The target is a bacterial protein annotated as a fatty-acid synthase, possibly a single domain of it.

Target sequence: MDKTNQYRQIVKQVITQYSHLKPSHGNIRLDTIFDEAQDRYGLMQVGWDRGKRVRGNLIYITLSGEKVIVEYDGMDSGITQDLIDNGIPEADIILAFVPQQDSQLSA

The binder is an antibody Fv, starting as: VH: QVQLVQSGAEVKKPGASVKVSCKAFGYTFTDYYIHWVRQAPGQGLEWVGWIDPYNGKTNYAQKFQGRVTMTRDTSISTAYMELSRLRSDDTAVYYCARDYKLGLALIIWGQGTMVTVSS VL: DIQMTQSPSSVSASVGDRVTIACRASESVGYDLNWYQQRPGKAPQLLIYAAVIRGSGVPSRFSGSGSGTDFTLTINSLQPEDFATYYCQQTDDYPFTFGGGTKLEIK

Folding the sequences together gives this model.
Amino acid sequence: MDKTNQYRQIVKQVITQYSHLKPSHGNIRLDTIFDEAQDRYGLMQVGWDRGKRVRGNLIYITLSGEKVIVEYDGMDSGITQDLIDNGIPEADIILAFVPQQDSQLSA
Amino acid sequence: QVQLVQSGAEVKKPGASVKVSCKAFGYTFTDYYIHWVRQAPGQGLEWVGWIDPYNGKTNYAQKFQGRVTMTRDTSISTAYMELSRLRSDDTAVYYCARDYKLGLALIIWGQGTMVTVSS
Amino acid sequence: DIQMTQSPSSVSASVGDRVTIACRASESVGYDLNWYQQRPGKAPQLLIYAAVIRGSGVPSRFSGSGSGTDFTLTINSLQPEDFATYYCQQTDDYPFTFGGGTKLEIK
């Protein structure tokens, strides 16, 4: 229970760090979306760049069974190490886009 | 793989001009700014400006305004920096660098082009 | 122009040491602060952007902190490859000025 609460705070902190980015082109904002009731945490980009609509998910993380599930990671450097550095053991991080039976842990 | 490859070293006399090229590989050239940064021997880094290869828009540090021209040729994914009316204190390594679209961080750097200005 | 002041200008340290490098802006730059590493004879390489986010492939022993005017790069447990010159750069306002550099030397 305390472990899951700790993970929620870490996930929000990590996503908030990325929300300070300024896109280099266009008129684009980064929105955090934190649903603690269902443990769904995201970063979205929304706006316009040189006449093109930009709308998309940059980060999507869920919590389940005392695990941190990275559903989507659109960051070039990857966010797994940031989660580890802030106190989530690698064993508790699951990359949803990697098949579980391969026994591979996140990055 | 993503990389920037610059033209070779140049030796120039005061009053001349130099044009350095920067060819991009492994990504969509028009999606990212190209910045130019110089470093005089034994000195720190100095930002010269950027070009947006999509539309050719530029931004130059005031120190270089009137002497620098940045251009690009999108058909060959190449950016150029031309510096005119050279003087000895323009002797430096000139780097091109690509930014990161979610920030103005310079994540990919060319190898540098040494420009020597001597009489 | 925003002046970026790095301190110290040089530091001697041993492998395994923890080193802290400071960067101060003459006016607030928010989170718009990058750190670069330059090894002798090489182009600079990005370490940290947006004050706190590690670049792709950057080891976890590097961390950035701060916002506004006062920023810190920390290297935990120095490795032989970390002996280089380090530069901060602000990207809040034109021109995008660099600090004067900090040379990290082996003791």

The site spans a loop from Leu21 to His25, the helix before it, Arg50, and a stretch from Met75 to Asp85. Binder residues are marked heavy or light, and all others are the target's. Numbering is sequential along each chain. Every contact and outcome reflects a computed view of the interface, not an experiment. Each design builds on the best so far, called the reference.

Heavy Asp52 grazes Arg50, and light Arg54 forms salt bridges with Asp82 and Asp85. Will heavy p.Asp52Tyr/light p.Arg54Met let the binder engage the target more strongly?

No, less strongly, by prediction. The tyrosine hydrogen-bonds to His25 and Arg50, while the methionine rests on Gln81 and makes a backbone hydrogen bond with Ser77. The lost salt bridges may outweigh these gains, though neither replacement is tested alone.

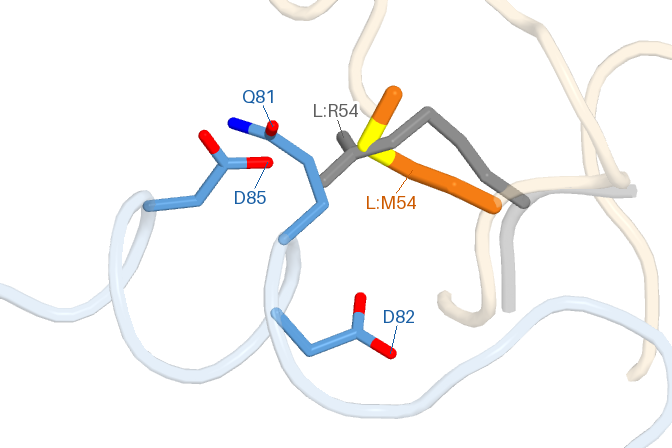
Light p.Arg54Met, old side chain gray and new orange, with the target's Gln81, Asp82 and Asp85 in blue. Throughout, dashed lines are the polar contacts of just the one model drawn; only those that persist from model to model count as bonds in the text.

Heavy Asp52 skims Arg50, heavy Tyr54 lies against it, and heavy Leu102 rests on Pro23. What is the verdict on heavy p.Asp52Thr/p.Tyr54Arg/p.Leu102Pro?

Strongly detrimental, as modelled. No reliable pose emerges, so contacts cannot explain it. Arginine might repel Arg50, or proline might distort CDR-H3.

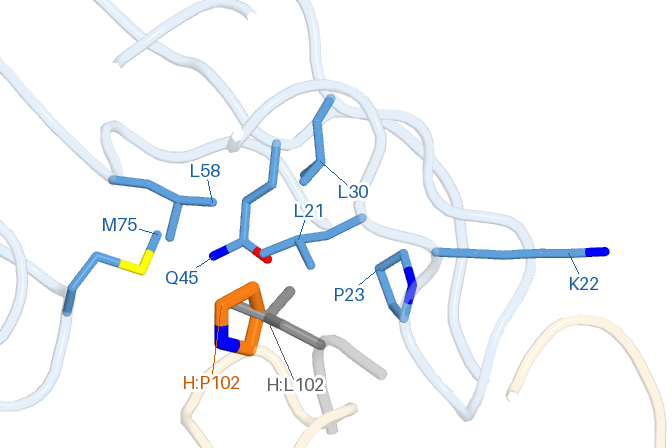
Heavy p.Leu102Pro with Leu21, Pro23 and Leu58.

Heavy Asp99 only brushes Ser24 and His25. Is heavy p.Asp99Ser worse at binding than the reference?

No, they are predicted to be comparable, and the reference stays. Serine also just brushes Ser24, and new hydrogen bonds elsewhere to Asp76 and Ser77 bring no clear benefit.

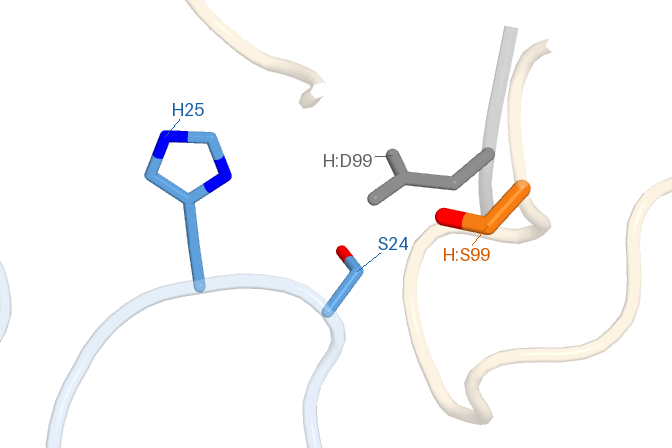
Heavy p.Asp99Ser with Ser24 and His25.

Heavy Lys101 in CDR-H3 hydrogen-bonds to Ser24 through its backbone. Does heavy p.Lys101Gly bring a gain, a loss or no real change in binding?

A predicted gain, making this the reference. The backbone bonds persist, and heavy Tyr33 and heavy Asp99 now engage Ser24, although heavy Gly103 loses its bond to Lys22. Removing the long side chain may let the loop settle closer.

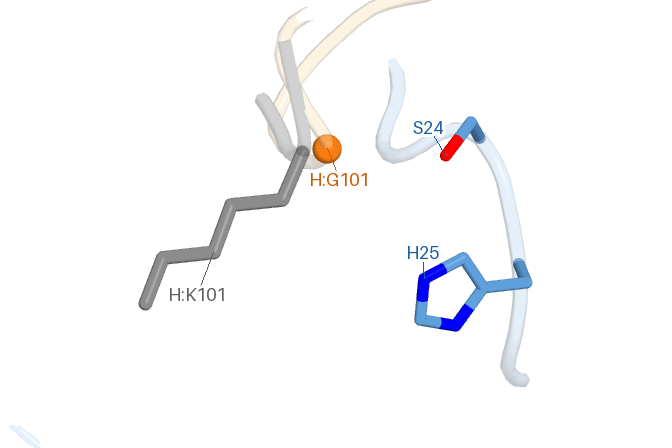
Heavy p.Lys101Gly with Ser24 and His25.

Heavy Asp52 now forms a salt bridge with Arg50, and light Ser56 sits against Asp76 and Ser77. Should heavy p.Asp52Ile/light p.Ser56Thr bind worse than the reference?

Yes, far worse, by prediction. The pose is too uncertain to read. Isoleucine cannot keep the salt bridge, a plausible cause, but the threonine may contribute.

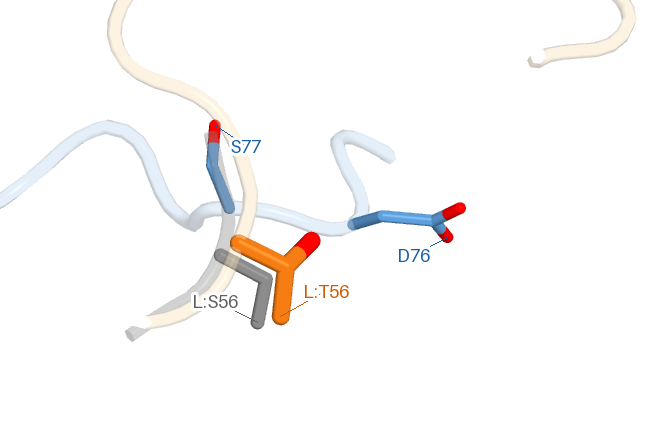
Light p.Ser56Thr with Asp76 and Ser77.

Light Asp32 in CDR-L1 lies against Lys22 and pairs with its charge. Would light p.Asp32Tyr lose grip on the target?

Yes, its modelled grip loosens greatly. Tyrosine still touches Lys22, but the salt bridge goes and heavy Leu102 shifts from Leu58 to Leu21 and Pro23. The bulky ring may crowd this spot.

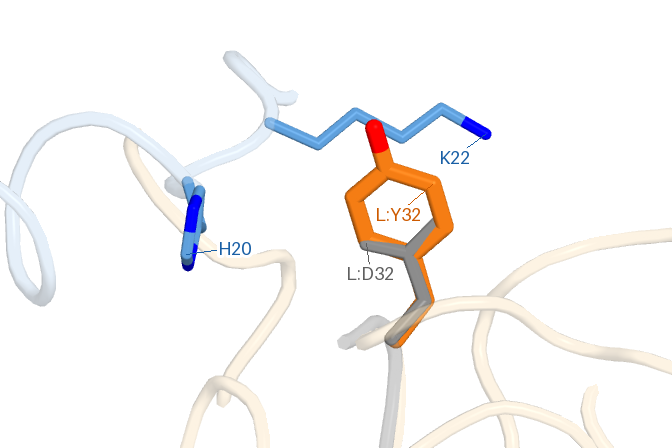
Light p.Asp32Tyr with His20 and Lys22.

Heavy Tyr33 in CDR-H1 covers Ser24 and His25. Will heavy p.Tyr33Arg make the binder engage more strongly?

No, much less strongly, as computed. Arginine still meets His25 and hydrogen-bonds to the Ser24 backbone, so contacts alone explain little. Losing the ring, or adding positive charge near Arg50, may be the cost.

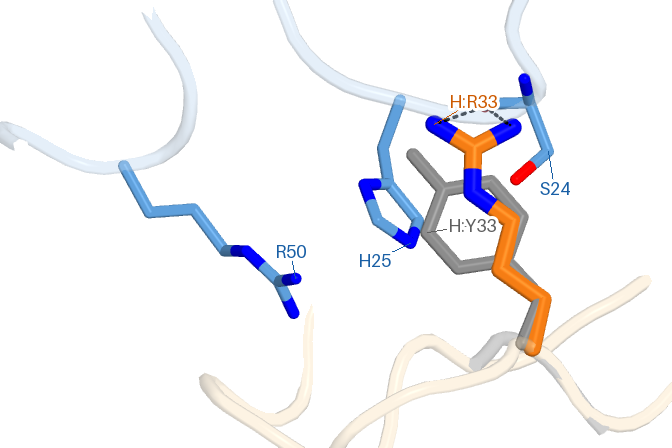
Heavy p.Tyr33Arg with Ser24, His25 and Arg50.

Heavy Leu102 touches Leu58 and bonds backbone to backbone with Lys22. What is the verdict on heavy p.Leu102Tyr?

Detrimental, by prediction. Tyrosine moves onto Leu21 and Pro23 and hydrogen-bonds to Gln45. Ser24 gains backbone bonds but loses its contacts with heavy Tyr33 and heavy Asp99, suggesting that the larger side chain reseats the loop less favorably.

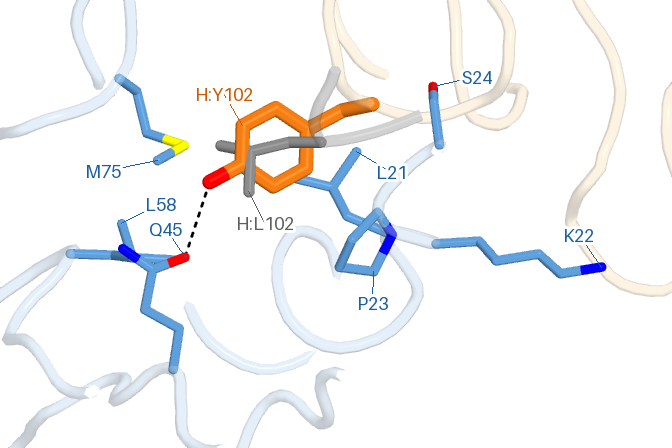
Heavy p.Leu102Tyr with Leu21, Pro23, Gln45 and Leu58.

Heavy Gly101 bonds to Ser24, heavy Leu102 meets Lys22 and Leu58, and light Gly55 grazes Ser77. Is heavy p.Gly101Asp/heavy p.Leu102Val/light p.Gly55Thr worse at binding than the reference?

Yes, it is predicted to be worse. Aspartate keeps the backbone pairing with Ser24, valine touches Leu21 instead of Leu58, and threonine finds no lasting partner. Rearranged contacts around Ser24 and His25 may be responsible, but no replacement can be singled out.

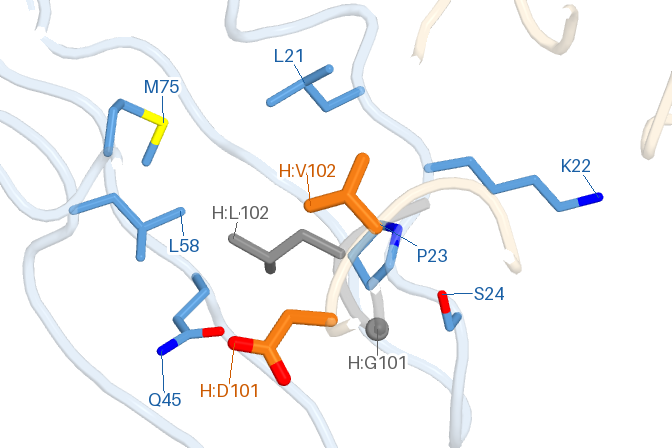
Heavy p.Gly101Asp/p.Leu102Val with Leu21, Ser24 and Leu58.

Heavy Asp31 has a backbone bond to His25, heavy Leu104 rests on Ser24, and light Asp32 pairs with Lys22. Does heavy p.Asp31His/heavy p.Leu104Asn/light p.Asp32Val mean a gain, a loss or no real change?

A computed loss. Asparagine adds hydrogen bonds to Ser24, but histidine only skims His25 and Arg50, and valine meets Lys22 without a salt bridge. The new bonds apparently cannot offset the other changes.

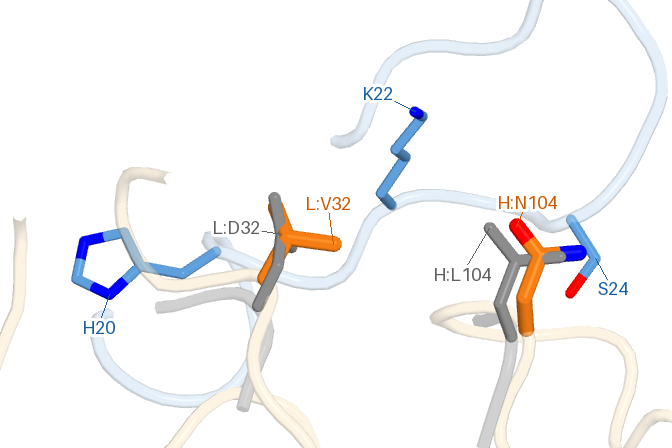
Heavy p.Leu104Asn/light p.Asp32Val with His20, Lys22 and Ser24.

Heavy Gly103 brushes Lys22 through Ser24, light Asp32 pairs with Lys22, and light Ile53 lies on Tyr18 and Leu21. Should heavy p.Gly103Ser/light p.Asp32Pro/light p.Ile53Leu bind worse than the reference?

No, it is expected to bind better, and all three replacements carry forward. Serine lightly touches the target loop, proline rests on Lys22, and leucine keeps both hydrophobic partners. These contacts leave the gain unexplained, but suggest that the salt bridge from light position 32 is dispensable.

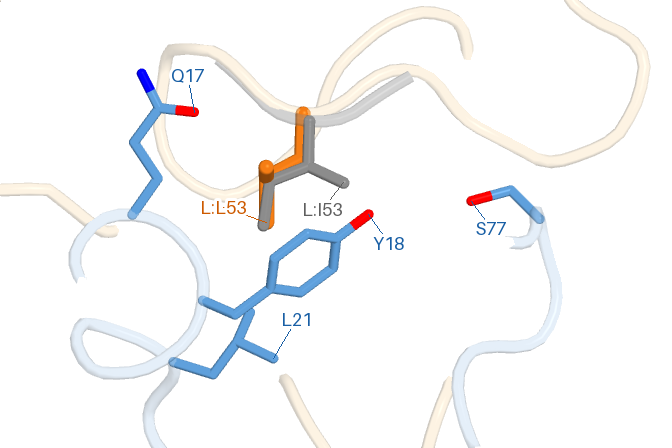
Light p.Ile53Leu with Gln17, Tyr18 and Leu21.

Light Leu53 in CDR-L2 sits against Tyr18 and Leu21. Would light p.Leu53Lys lose grip on the target?

Yes, its predicted grip loosens sharply. Lysine keeps Tyr18, hydrogen-bonds to Gln17 and forms a salt bridge with Asp82, but leaves Leu21, while light Val52 leaves Gln17. Hydrophobic cover seems to matter more here than added polar bonds.

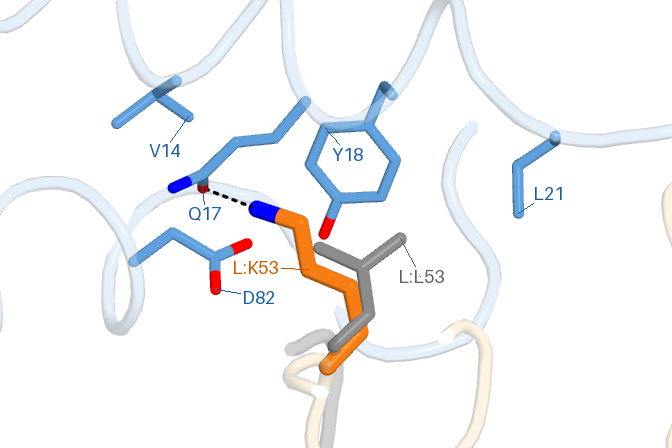
Light p.Leu53Lys with Gln17, Tyr18, Leu21 and Asp82.

Heavy Tyr33 still lies over Ser24 and His25. Will heavy p.Tyr33Ser let the binder engage more strongly?

No, less strongly, as modelled. Serine hydrogen-bonds to His25, and heavy Trp50 now contacts both target residues. That probably makes up for only part of the missing ring.

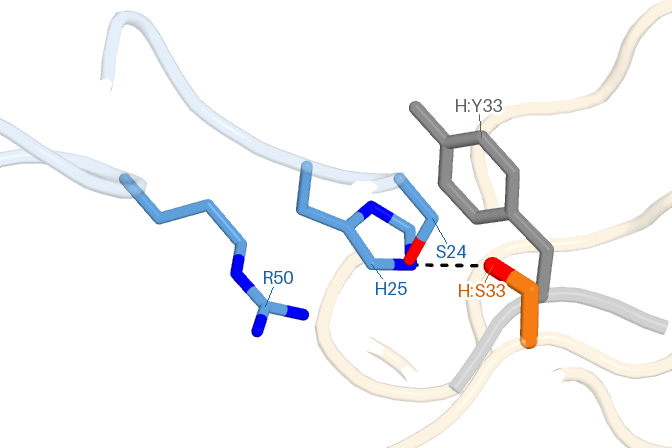
Heavy p.Tyr33Ser with Ser24, His25 and Arg50.

Heavy Asp52 in CDR-H2 holds its salt bridge with Arg50. What is the verdict on heavy p.Asp52Leu?

Detrimental, as computed. Leucine settles against His25, and heavy Asp31 pairs with Arg50 instead. This lone replacement suggests that aspartate suits heavy position 52 even when another acid can reach the arginine.

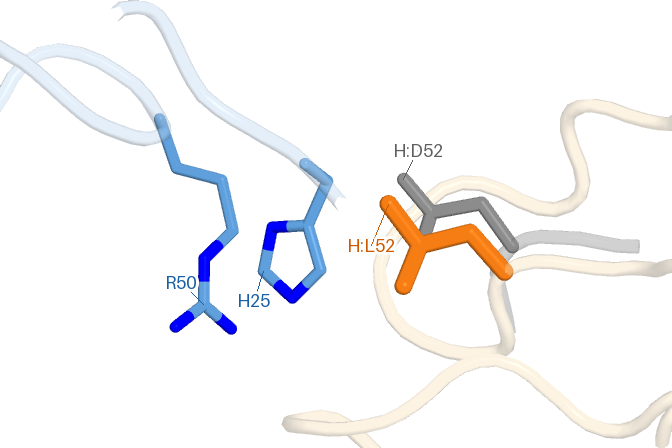
Heavy p.Asp52Leu with His25 and Arg50.

Heavy Leu104 rests on Ser24, and light Pro32 on Lys22. Is heavy p.Leu104Ser/light p.Pro32Asp worse at binding than the reference?

No, it is predicted to be better and becomes the reference. Serine only grazes Lys22 and Ser24, aspartate touches Lys22 without regaining the salt bridge, and heavy Tyr33 leaves Ser24. The contacts offer no clear reason, though less crowding or a negative charge near the lysine might help.

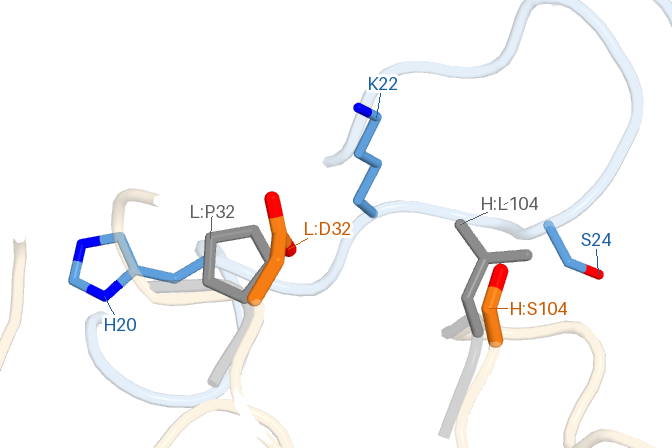
Heavy p.Leu104Ser/light p.Pro32Asp with His20, Lys22 and Ser24.

Heavy Asp52 and heavy Tyr54 both engage Arg50, and light Asp32 touches Lys22. Does heavy p.Asp52Ser/heavy p.Tyr54Phe/light p.Asp32Phe give a gain, a loss or no real change?

A predicted loss. The phenylalanines keep their predecessors' partners, but serine makes no stable contact and light Asp92 loses its salt bridge with Lys22. Losing charge pairs on both chains is a likely cause.

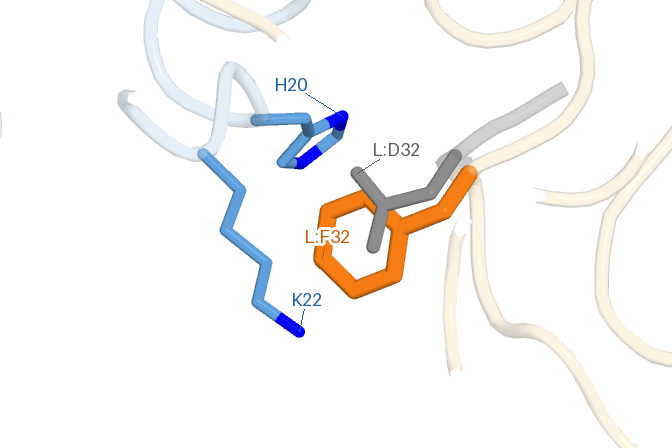
Light p.Asp32Phe with His20 and Lys22.

Light Tyr49, a framework residue, lies against Leu21. Would light p.Tyr49Trp lose grip on the target?

Yes, its modelled grip loosens. Tryptophan reaches both Tyr18 and Leu21, but light Leu53 loses Leu21, so the larger ring may displace a well-fitted neighbor.

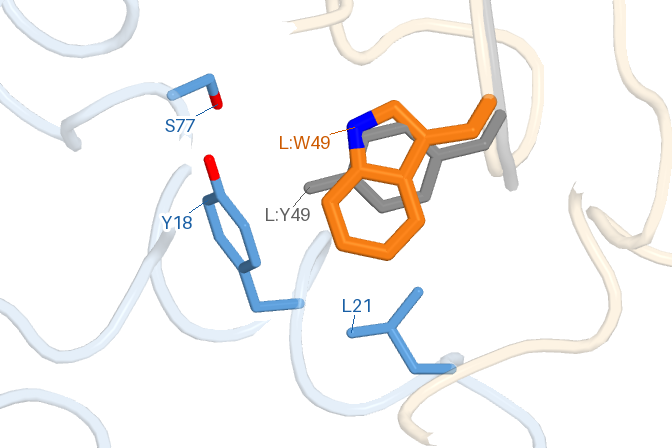
Light p.Tyr49Trp with Tyr18, Leu21 and Ser77.

The best design overall carries heavy p.Lys101Gly/p.Gly103Ser/p.Leu104Ser and light p.Ile53Leu, with light position 32 back at aspartate. It is predicted to bind far better than the start, through a confidently modelled interface.

Its sequence: VH: QVQLVQSGAEVKKPGASVKVSCKAFGYTFTDYYIHWVRQAPGQGLEWVGWIDPYNGKTNYAQKFQGRVTMTRDTSISTAYMELSRLRSDDTAVYYCARDYGLSSALIIWGQGTMVTVSS VL: DIQMTQSPSSVSASVGDRVTIACRASESVGYDLNWYQQRPGKAPQLLIYAAVLRGSGVPSRFSGSGSGTDFTLTINSLQPEDFATYYCQQTDDYPFTFGGGTKLEIK

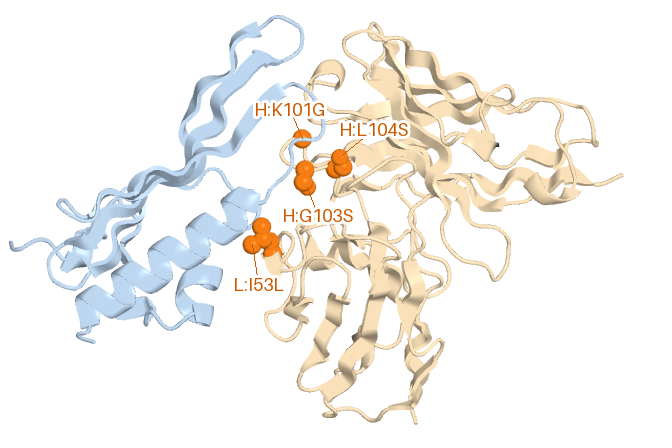
The final complex, target pale blue and binder pale orange, with side chains that differ from the start as orange spheres.

What does this target want from a binder? Along its Leu21 to His25 loop, the predictions favor a CDR-H3 with small side chains: glycine at heavy 101, pairing its backbone with Ser24, and serines at heavy 103 and 104, though these two are tested only in combinations. Heavy Leu102 reaches Leu58, heavy Tyr100 meets Asp76, and the ring of heavy Tyr33 covers His25.

Around that core, they favor complementary charges: heavy Asp52 at Arg50, light Asp92 at Lys22 and light Arg54 at Asp85. Light position 32 does best with a compact aspartate or proline, and the Tyr18 and Leu21 patch suits an aliphatic residue at light 53 beside light Tyr49. The predictions argue against aromatic rings at light 32 or heavy 102, tryptophan at light 49, lysine at light 53, and giving up heavy Tyr33 or heavy Asp52, even when the replacement adds hydrogen bonds.